The target, a carrier domain-containing protein from Bacteroidota: METETVTEKSLRRNLYRVLRKTGVTRDNICLTASFYEDLNFDNIDWTIFIHYLERIFNIRIKDEELNSFSNVNDTLLYLRGELVYSSN

The starting antibody Fv: VH: QVQLVQSGAEVKKPGASVKVSCKASGYTFTRSAINWVRQATGQGLEWMGWMIPLIGYTGYAQKFQGRVTMTRNTSISTAYMELSSLRSEDTAVYYCARLTSLRSGRYITTLDVWGQGTTVTVSS VL: QSVLTQPPSVSAAPGQKVTISCSGSSSNIGVNKFYWYQQLPGTAPKLLIYSNNKRPSGIPDRFSGSKSGTSATLGITGLQTGDEADYYCGTQAGIFSLHVVFGGGTKLTVL

Computed backbone of the complex, before any changes:
Amino acid sequence: METETVTEKSLRRNLYRVLRKTGVTRDNICLTASFYEDLNFDNIDWTIFIHYLERIFNIRIKDEELNSFSNVNDTLLYLRGELVYSSN
Amino acid sequence: QVQLVQSGAEVKKPGASVKVSCKASGYTFTRSAINWVRQATGQGLEWMGWMIPLIGYTGYAQKFQGRVTMTRNTSISTAYMELSSLRSEDTAVYYCARLTSLRSGRYITTLDVWGQGTTVTVSS
Amino acid sequence: QSVLTQPPSVSAAPGQKVTISCSGSSSNIGVNKFYWYQQLPGTAPKLLIYSNNKRPSGIPDRFSGSKSGTSATLGITGLQTGDEADYYCGTQAGIFSLHVVFGGGTKLTVL
């Protein structure tokens, strides 16, 4: 089990903030939670989530990339990749 | 007791703009989307676009892109639709409707509550 | 523009049953749920069926809905003169889209 870096802790914290702004309760948030099955997203929730995600992380997510987002961890992994690429 | 109440009928000349209001009550205005749909006399329903009050985001039907603006004032739970450069073929009844998920609708939203309609007549 | 195709009109006598079809032409129709609206003369549309086959509170069980592939069907049994209206099917353009697609509408006449 790898120790989470300060940057990774900040990423996860901000992602959880985005989920809460979308309307997900803190009790339901975990890395394995699926957006549709566990968090009960509808397509309005999804649109709000992507809006806040792009705004808070200052990124632009292409439509074809959205298909890879099935749970919270998929999103976190995507964000880790974006930040590493952008910093290089 | 969910209700959408729209502003009154409008008569406009070609080239003018119209702004229709839709006041929501009986639910949390920011947690759903407002759609605008119009219907010319004897015609079917024509979807114009959606607006999410929480974030002000919109999506417009391609036919209306560039002429329609959908906004809101969350402090008074009111949505607005403004259509510019009016033509005679814009004469129609304009409806607002709430798009939301119902109890059994995972991923599924529907237009469950409709306003009473606002007649806009464009004539010279 | 996405197309949901409905017959322009159907008719039946009081007490009989009728079905109204709604045919989609795109792959989004196969993954999304259908809804149906009733529009009585001079009134706003009213939600009749959602999620293919669910009825909102207050809609009698003589109204039913079903889906098969990219097609949906509204069924009405025990027809009454008050059922004379326009009926529209609807769906979303895609699973992640908030864009709404309506059918052209079907006028039901009760003779």

Binder residues carry H: or L: for the heavy or light chain, target residues have no prefix, and numbering is sequential along each chain. All structures and binding effects here were computed, not measured.

The site centred on a helix running through N43, I44, T47, I48, H51 and Y52. H:A33, H:L99 and L:L98 surrounded I44, while the aliphatic H:I52, H:L54 and H:I55 covered I48. H:R31 paired with D45, H:S101 hydrogen-bonded to D42 in the preceding loop, and H:Y107 and L:F96 both lay against Y36.

## Mutant 1: an added hydroxyl

After L:F96Y, predicted affinity was about level with the starting design, which remained the parent. Either ring rested on Y36 and W46, and the hydroxyl found no partner.

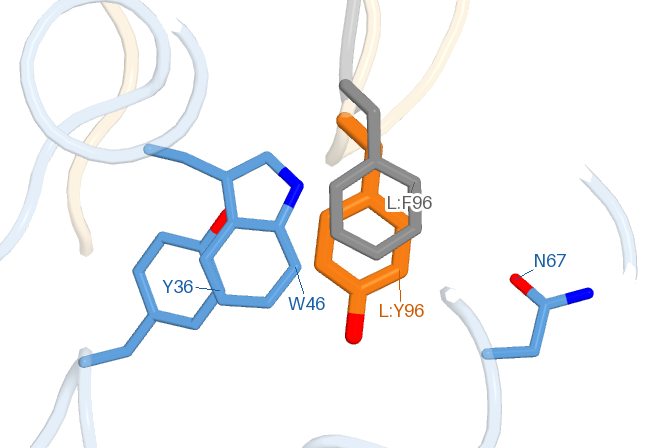
L:F96Y beside Y36, W46 and N67, with the old side chain gray, the new one orange and target residues blue. The close-ups each come from a single predicted structure, whose polar contacts are dashed; the text counts only contacts that most of the models share.

## Mutant 2: two amides and a phenylalanine

For H:I55N + H:Y57N + H:Y107F, the prediction was binding far weaker than the parent's. H:I55 had packed against I48, H51 and Y52, H:Y57 had grazed T47, and H:Y107 had hydrogen-bonded to the backbone of Y36 and E37. The mutant could not be placed reliably, so blaming lost hydrophobic cover or lost hydrogen bonds remained conjecture.

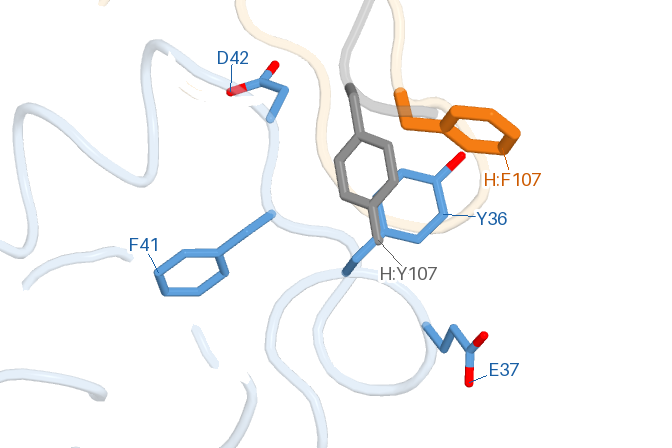
H:Y107F with Y36, E37, F41 and D42.

## Mutant 3: glutamine in CDR-H2

What H:I55Q produced was weaker predicted binding. No dependable model of the complex emerged, but a flexible, polar amide was presumably a poor replacement for isoleucine against I48, H51 and Y52.

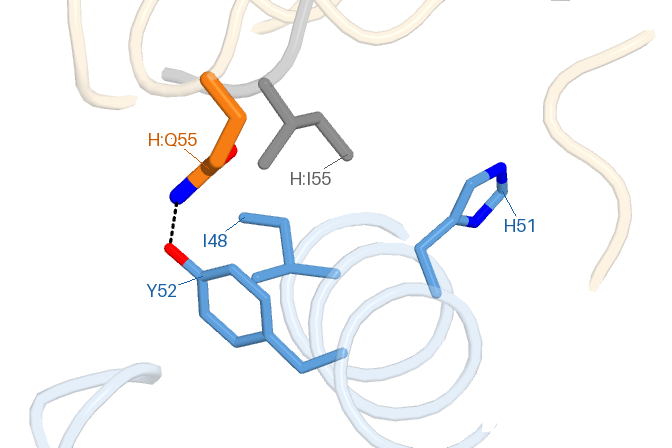
H:I55Q with I48, H51 and Y52.

## Mutant 4: both CDR3 loops

H:Y107N + L:I95P + L:F96R was computed to bind better and became the parent. L:R96 kept the packing on Y36 and W46 and added a hydrogen bond to the F69 backbone. Arginine can do both, laying its long side chain against rings while its tip donates to a carbonyl.

H:N107 gave up the tyrosine's contacts, H:T109 lost its hydrogen bond to N43, and L:P95 merely brushed N43, as isoleucine had. The arginine seemed the likeliest contributor, though this mutant did not isolate it.

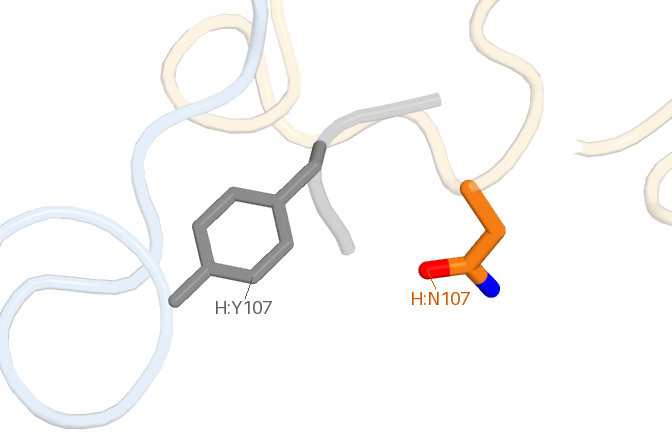
H:Y107N, with the old binder laid onto the new pose and no target residue near enough to draw.

## Mutant 5: CDR-H1 and CDR-L3

After H:S32F + L:S97N + L:L98N, the binder lost predicted affinity. L:L98 had packed on N43, I44 and T47, whereas asparagine only skimmed N43. L:N97 kept its backbone hydrogen bond to N43, and H:F32 found no stable contact. L:R96 left Y36 and W46 for L66 and a salt bridge with D63, and H:L54 came off I48. The new ion pair apparently did not repay the lost packing.

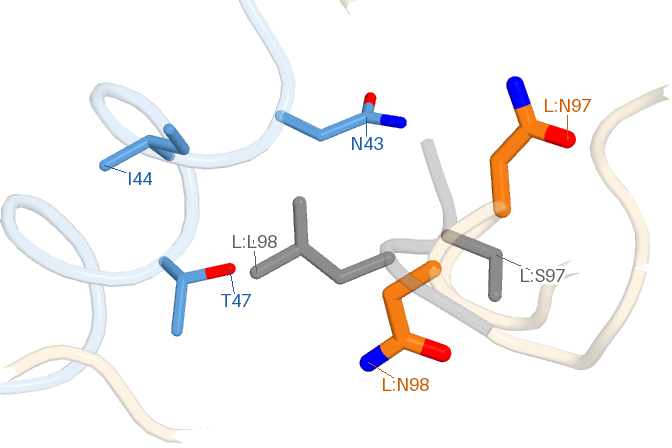
L:L98N and L:S97N with N43, I44 and T47.

## Mutant 6: across the heavy-chain loops

For H:A33V + H:Y57L + H:R103H, predicted binding was essentially unchanged, and the parent stayed. H:V33 still met I44, and neither residue at H:103 engaged the target. H:L57 gained H51, but H:I55 lost H51 and Y52, and H:L54 lost I48, so gains and losses may have cancelled.

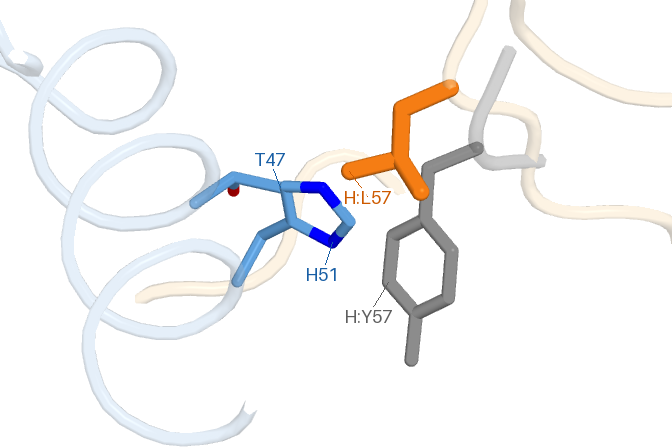
H:Y57L with T47 and H51.

## Mutant 7: arginine in CDR-H2

H:Y57R produced tighter predicted binding and was carried forward. Where tyrosine had only grazed T47, arginine packed against H51 without costing its neighbours any contacts. Its charge may also have suited the nearby E54, although no salt bridge appeared.

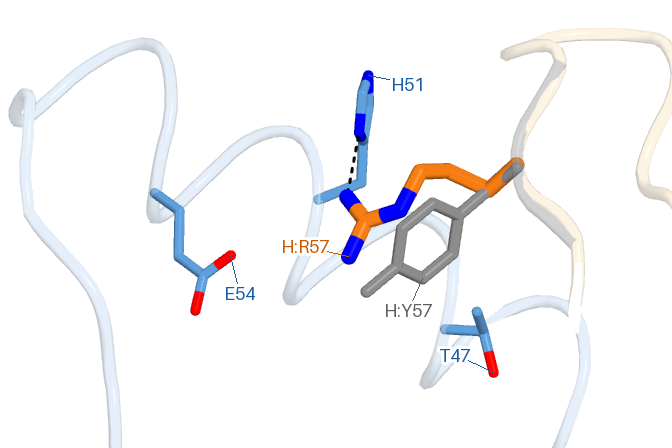
H:Y57R with T47, H51 and E54.

## Mutant 8: a charge reversal and two rings

H:R31E + H:I55Y + L:S97H was computed to bind far worse than the parent, and gave no trustworthy pose. H:R31 had bonded to the T22 backbone and paired with D45, which glutamate would be expected to repel. Tyrosine may also have crowded the patch under H:I55, but the effects could not be separated.

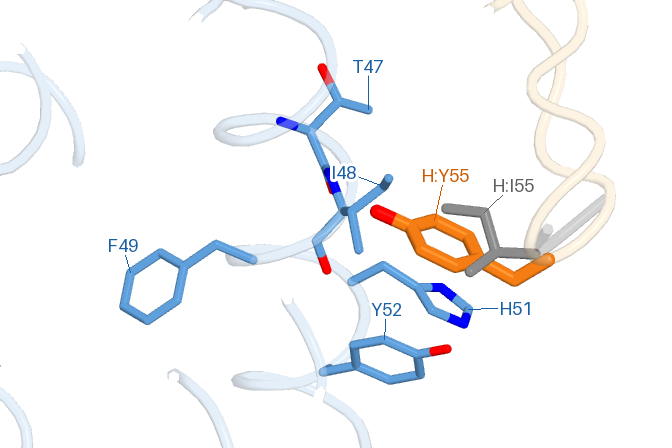
H:I55Y, laid onto the parent's pose, with T47, I48, H51 and Y52.

## Mutant 9: arginine in CDR-H3

After H:L102R, predicted affinity was on a par with the parent's, so the substitution was not kept. Leucine had made no lasting contact. Arginine hydrogen-bonded to D42 through its own backbone, leaving the new side chain without a steady partner.

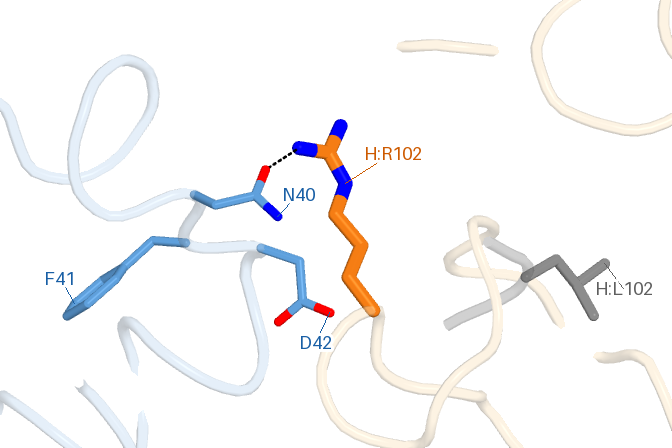
H:L102R with N40, F41 and D42, the old binder laid onto the new pose.

## Mutant 10: that arginine in company

For H:T100D + H:L102R + L:A93G, the prediction was improved binding, and this became the parent. H:R102 now hydrogen-bonded to N40 and packed on D42, besides making the backbone bond. H:D100 only skimmed D42 and I44, much as threonine had skimmed I44, and L:93 made no steady contact in either form. Since H:L102R alone had been neutral, one or both companions may have helped indirectly, perhaps by reshaping the loops.

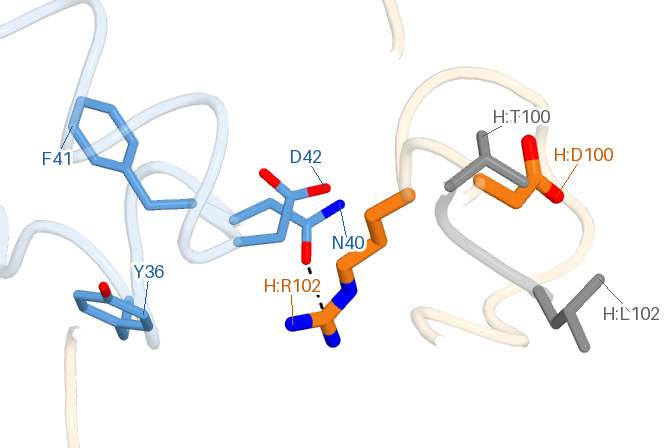
H:L102R and H:T100D with Y36, N40, F41 and D42, the old binder laid onto the new pose.

## Mutant 11: tyrosine in CDR-H2

What H:I55Y produced on its own was far weaker predicted binding. Tyrosine kept I48 and H51 and even hydrogen-bonded to the T47 backbone, but it lost Y52, and H:R102 let go of N40. Taken with the glutamine result, this suggested a patch that needed isoleucine's compact shape as well as its hydrophobicity.

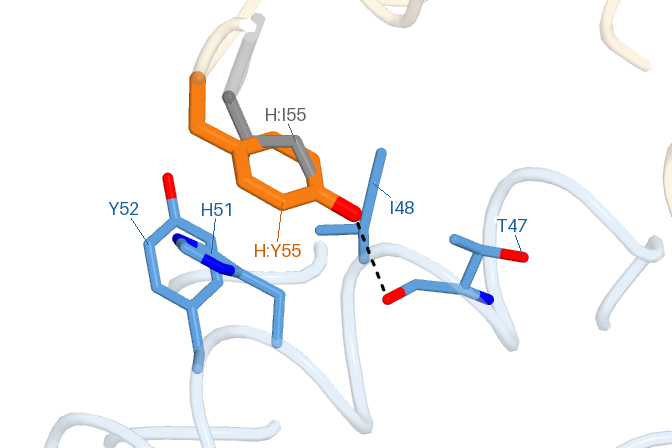
H:I55Y with T47, I48, H51 and Y52.

## Mutant 12: CDR-H2 and CDR-L3

Set against the parent, H:R57Y + L:R96P + L:L98S was predicted to bind worse. H:Y57 traded H51 for T47, L:P96 abandoned Y36, W46 and F69, and L:S98 held only N43. H:R31 also lost T22. New contacts from H:W50 and L:G93 to N43, and from H:I52 to I44, seemingly fell short of compensating.

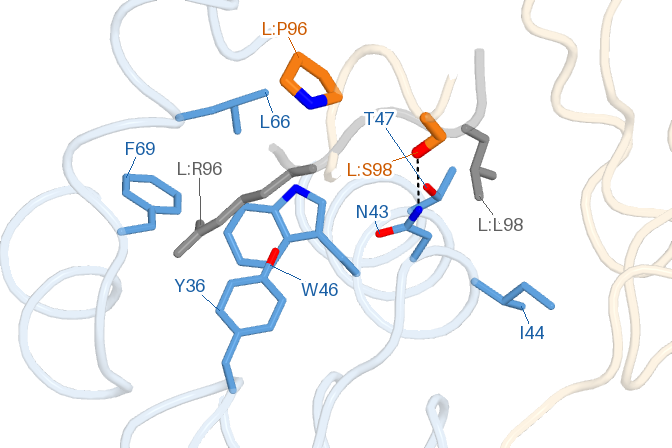
L:R96P and L:L98S with Y36, N43, I44, W46, T47 and F69.

## Mutant 13: a ring and two shorter side chains

After H:R31Y + H:R57S + L:L98V, modelled affinity fell below the parent's. H:Y31 lost the bond to the T22 backbone and only brushed I44. H:S57 kept the hydrogen bond to H51 that arginine had by then acquired, but not the packing, and L:V98 no longer reached T47. Each position gave something up, so none could be singled out.

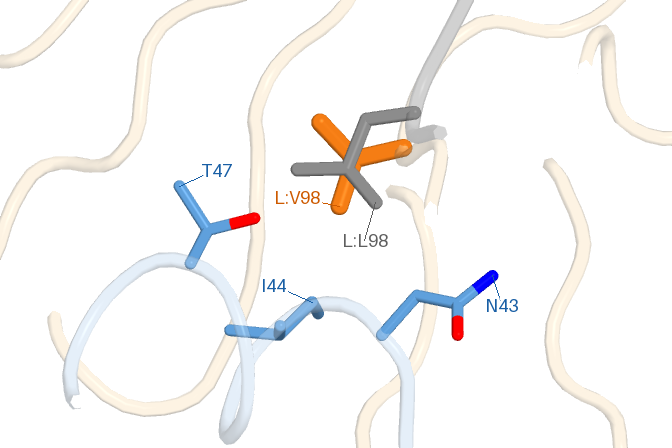
L:L98V with N43, I44 and T47.

## Mutant 14: phenylalanine in CDR-H3

For H:S101F, the prediction was weakened binding. In this parent serine only lightly touched D42 and I44. Phenylalanine packed on I44, and L:P95 gained a backbone hydrogen bond to N43, so the contacts did not explain the loss.

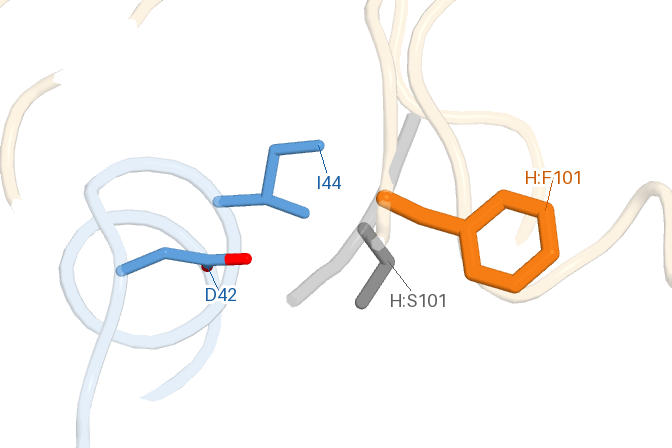
H:S101F with D42 and I44.

## Mutant 15: hydrophobic substitutions in three loops

H:R31W + H:L99V + L:V31L produced far weaker predicted binding. H:W31 lost T22 and found nothing else, H:V99 still met I44, and neither residue at L:31 engaged the target. H:R103 picked up the T22 backbone and H:I52 reached I44, but H:R102 came away from both N40 and D42, suggesting a costly shift of CDR-H3.

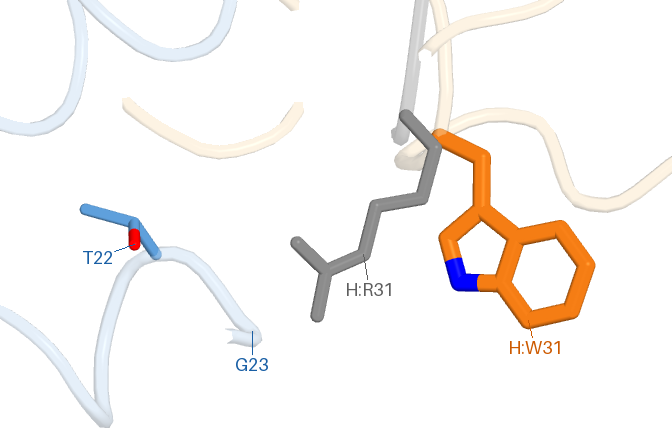
H:R31W with T22 and G23.

## Mutant 16: tyrosine in CDR-L3

L:R96Y was computed to bind far worse than the parent. Tyrosine merely grazed N43 and N67, giving up Y36, W46 and the F69 backbone, and H:R102 lost N40. This isolated the arginine's importance in this parent. Tyrosine had packed on both rings in mutant 1, so its fit probably depended on the surrounding substitutions.

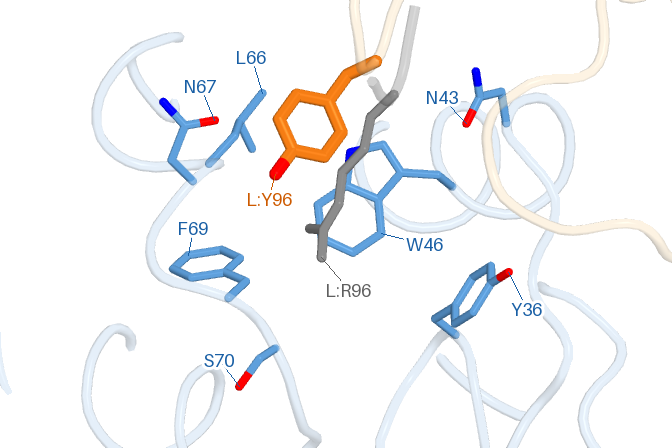
L:R96Y with Y36, N43, W46, N67 and F69.

## Mutant 17: CDR-H2 and CDR-H3

After H:I52D + H:S101I + H:R103H, predicted affinity dropped sharply, and the binder could not be docked convincingly. In the parent, H:I52 lay on T47 and I48, while H:R103 now held G23 and formed the D45 salt bridge once made by H:R31. Burying a carboxylate, enlarging H:101 or breaking that bridge could each have hurt. H:R103H had been tolerated in mutant 6, but the arginine had no steady partner then.

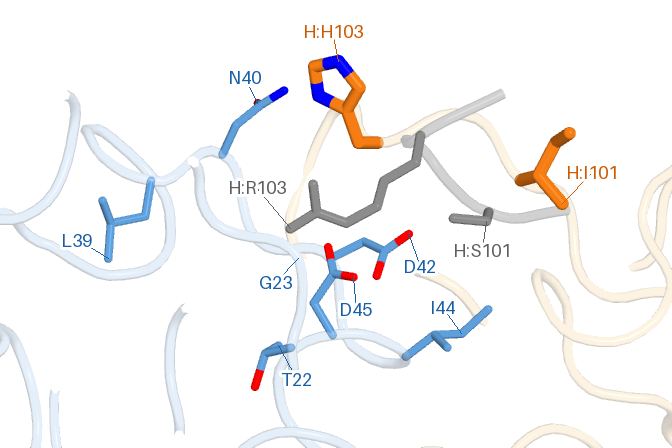
H:R103H and H:S101I, laid onto the parent's pose, with G23, D42, I44 and D45.

## Mutant 18: leucine in CDR-L1

For L:V31L alone, predicted binding was about unchanged, and the parent stayed. Neither side chain made steady contact with the target, which pointed to the heavy-chain substitutions as the cause of the loss in mutant 15.

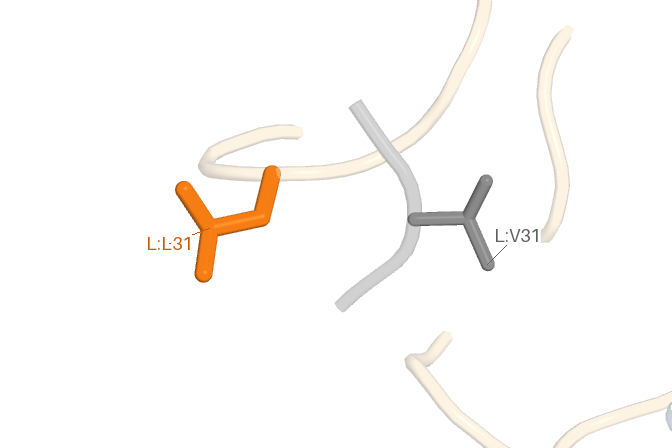
L:V31L, with the old binder laid onto the new pose and no target residue near enough to draw.

## What the target wanted

The best design was mutant 10, predicted to bind far better than the start. It carried H:Y57R + H:T100D + H:L102R + H:Y107N + L:A93G + L:I95P + L:F96R.

Its sequence: VH: QVQLVQSGAEVKKPGASVKVSCKASGYTFTRSAINWVRQATGQGLEWMGWMIPLIGRTGYAQKFQGRVTMTRNTSISTAYMELSSLRSEDTAVYYCARLDSRRSGRNITTLDVWGQGTTVTVSS VL: QSVLTQPPSVSAAPGQKVTISCSGSSSNIGVNKFYWYQQLPGTAPKLLIYSNNKRPSGIPDRFSGSKSGTSATLGITGLQTGDEADYYCGTQGGPRSLHVVFGGGTKLTVL

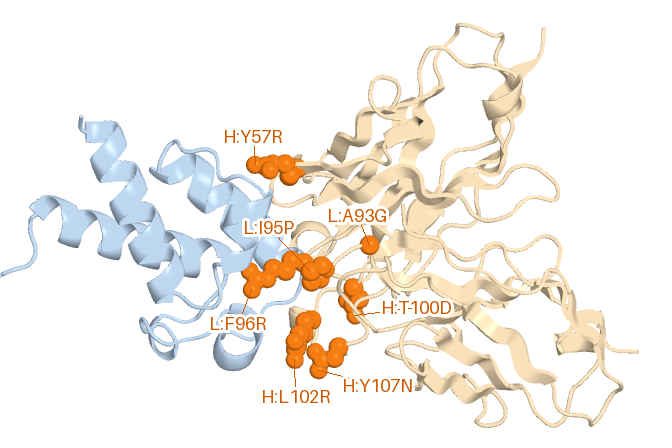
The final complex, with the target pale blue, the binder pale orange and side chains that differ from the start as orange spheres.

The predictions favored a largely aliphatic core over the target helix: H:A33 and H:L99 on I44, L:L98 spanning N43, I44 and T47, and H:I52, H:L54 and H:I55 around I48. The evidence was clearest for isoleucine at H:55, where glutamine and tyrosine each lowered predicted affinity on their own.

Around that core they favored arginines that could both pack and donate hydrogen bonds. Single substitutions supported L:R96 at Y36, W46 and the F69 backbone, and H:R57 at H51. Support for H:R102 at N40 and D42, H:R103 at G23 and D45, and H:R31 at T22 came from combined substitutions. Placement seemed to matter more than charge alone, since H:L102R by itself gained nothing.

The predictions argued against bulk at H:101 and, less directly, against polar or shorter residues at H:52 and L:98. Every mutant that removed an arginine engaged with the target was predicted to bind less well, even when new contacts appeared elsewhere.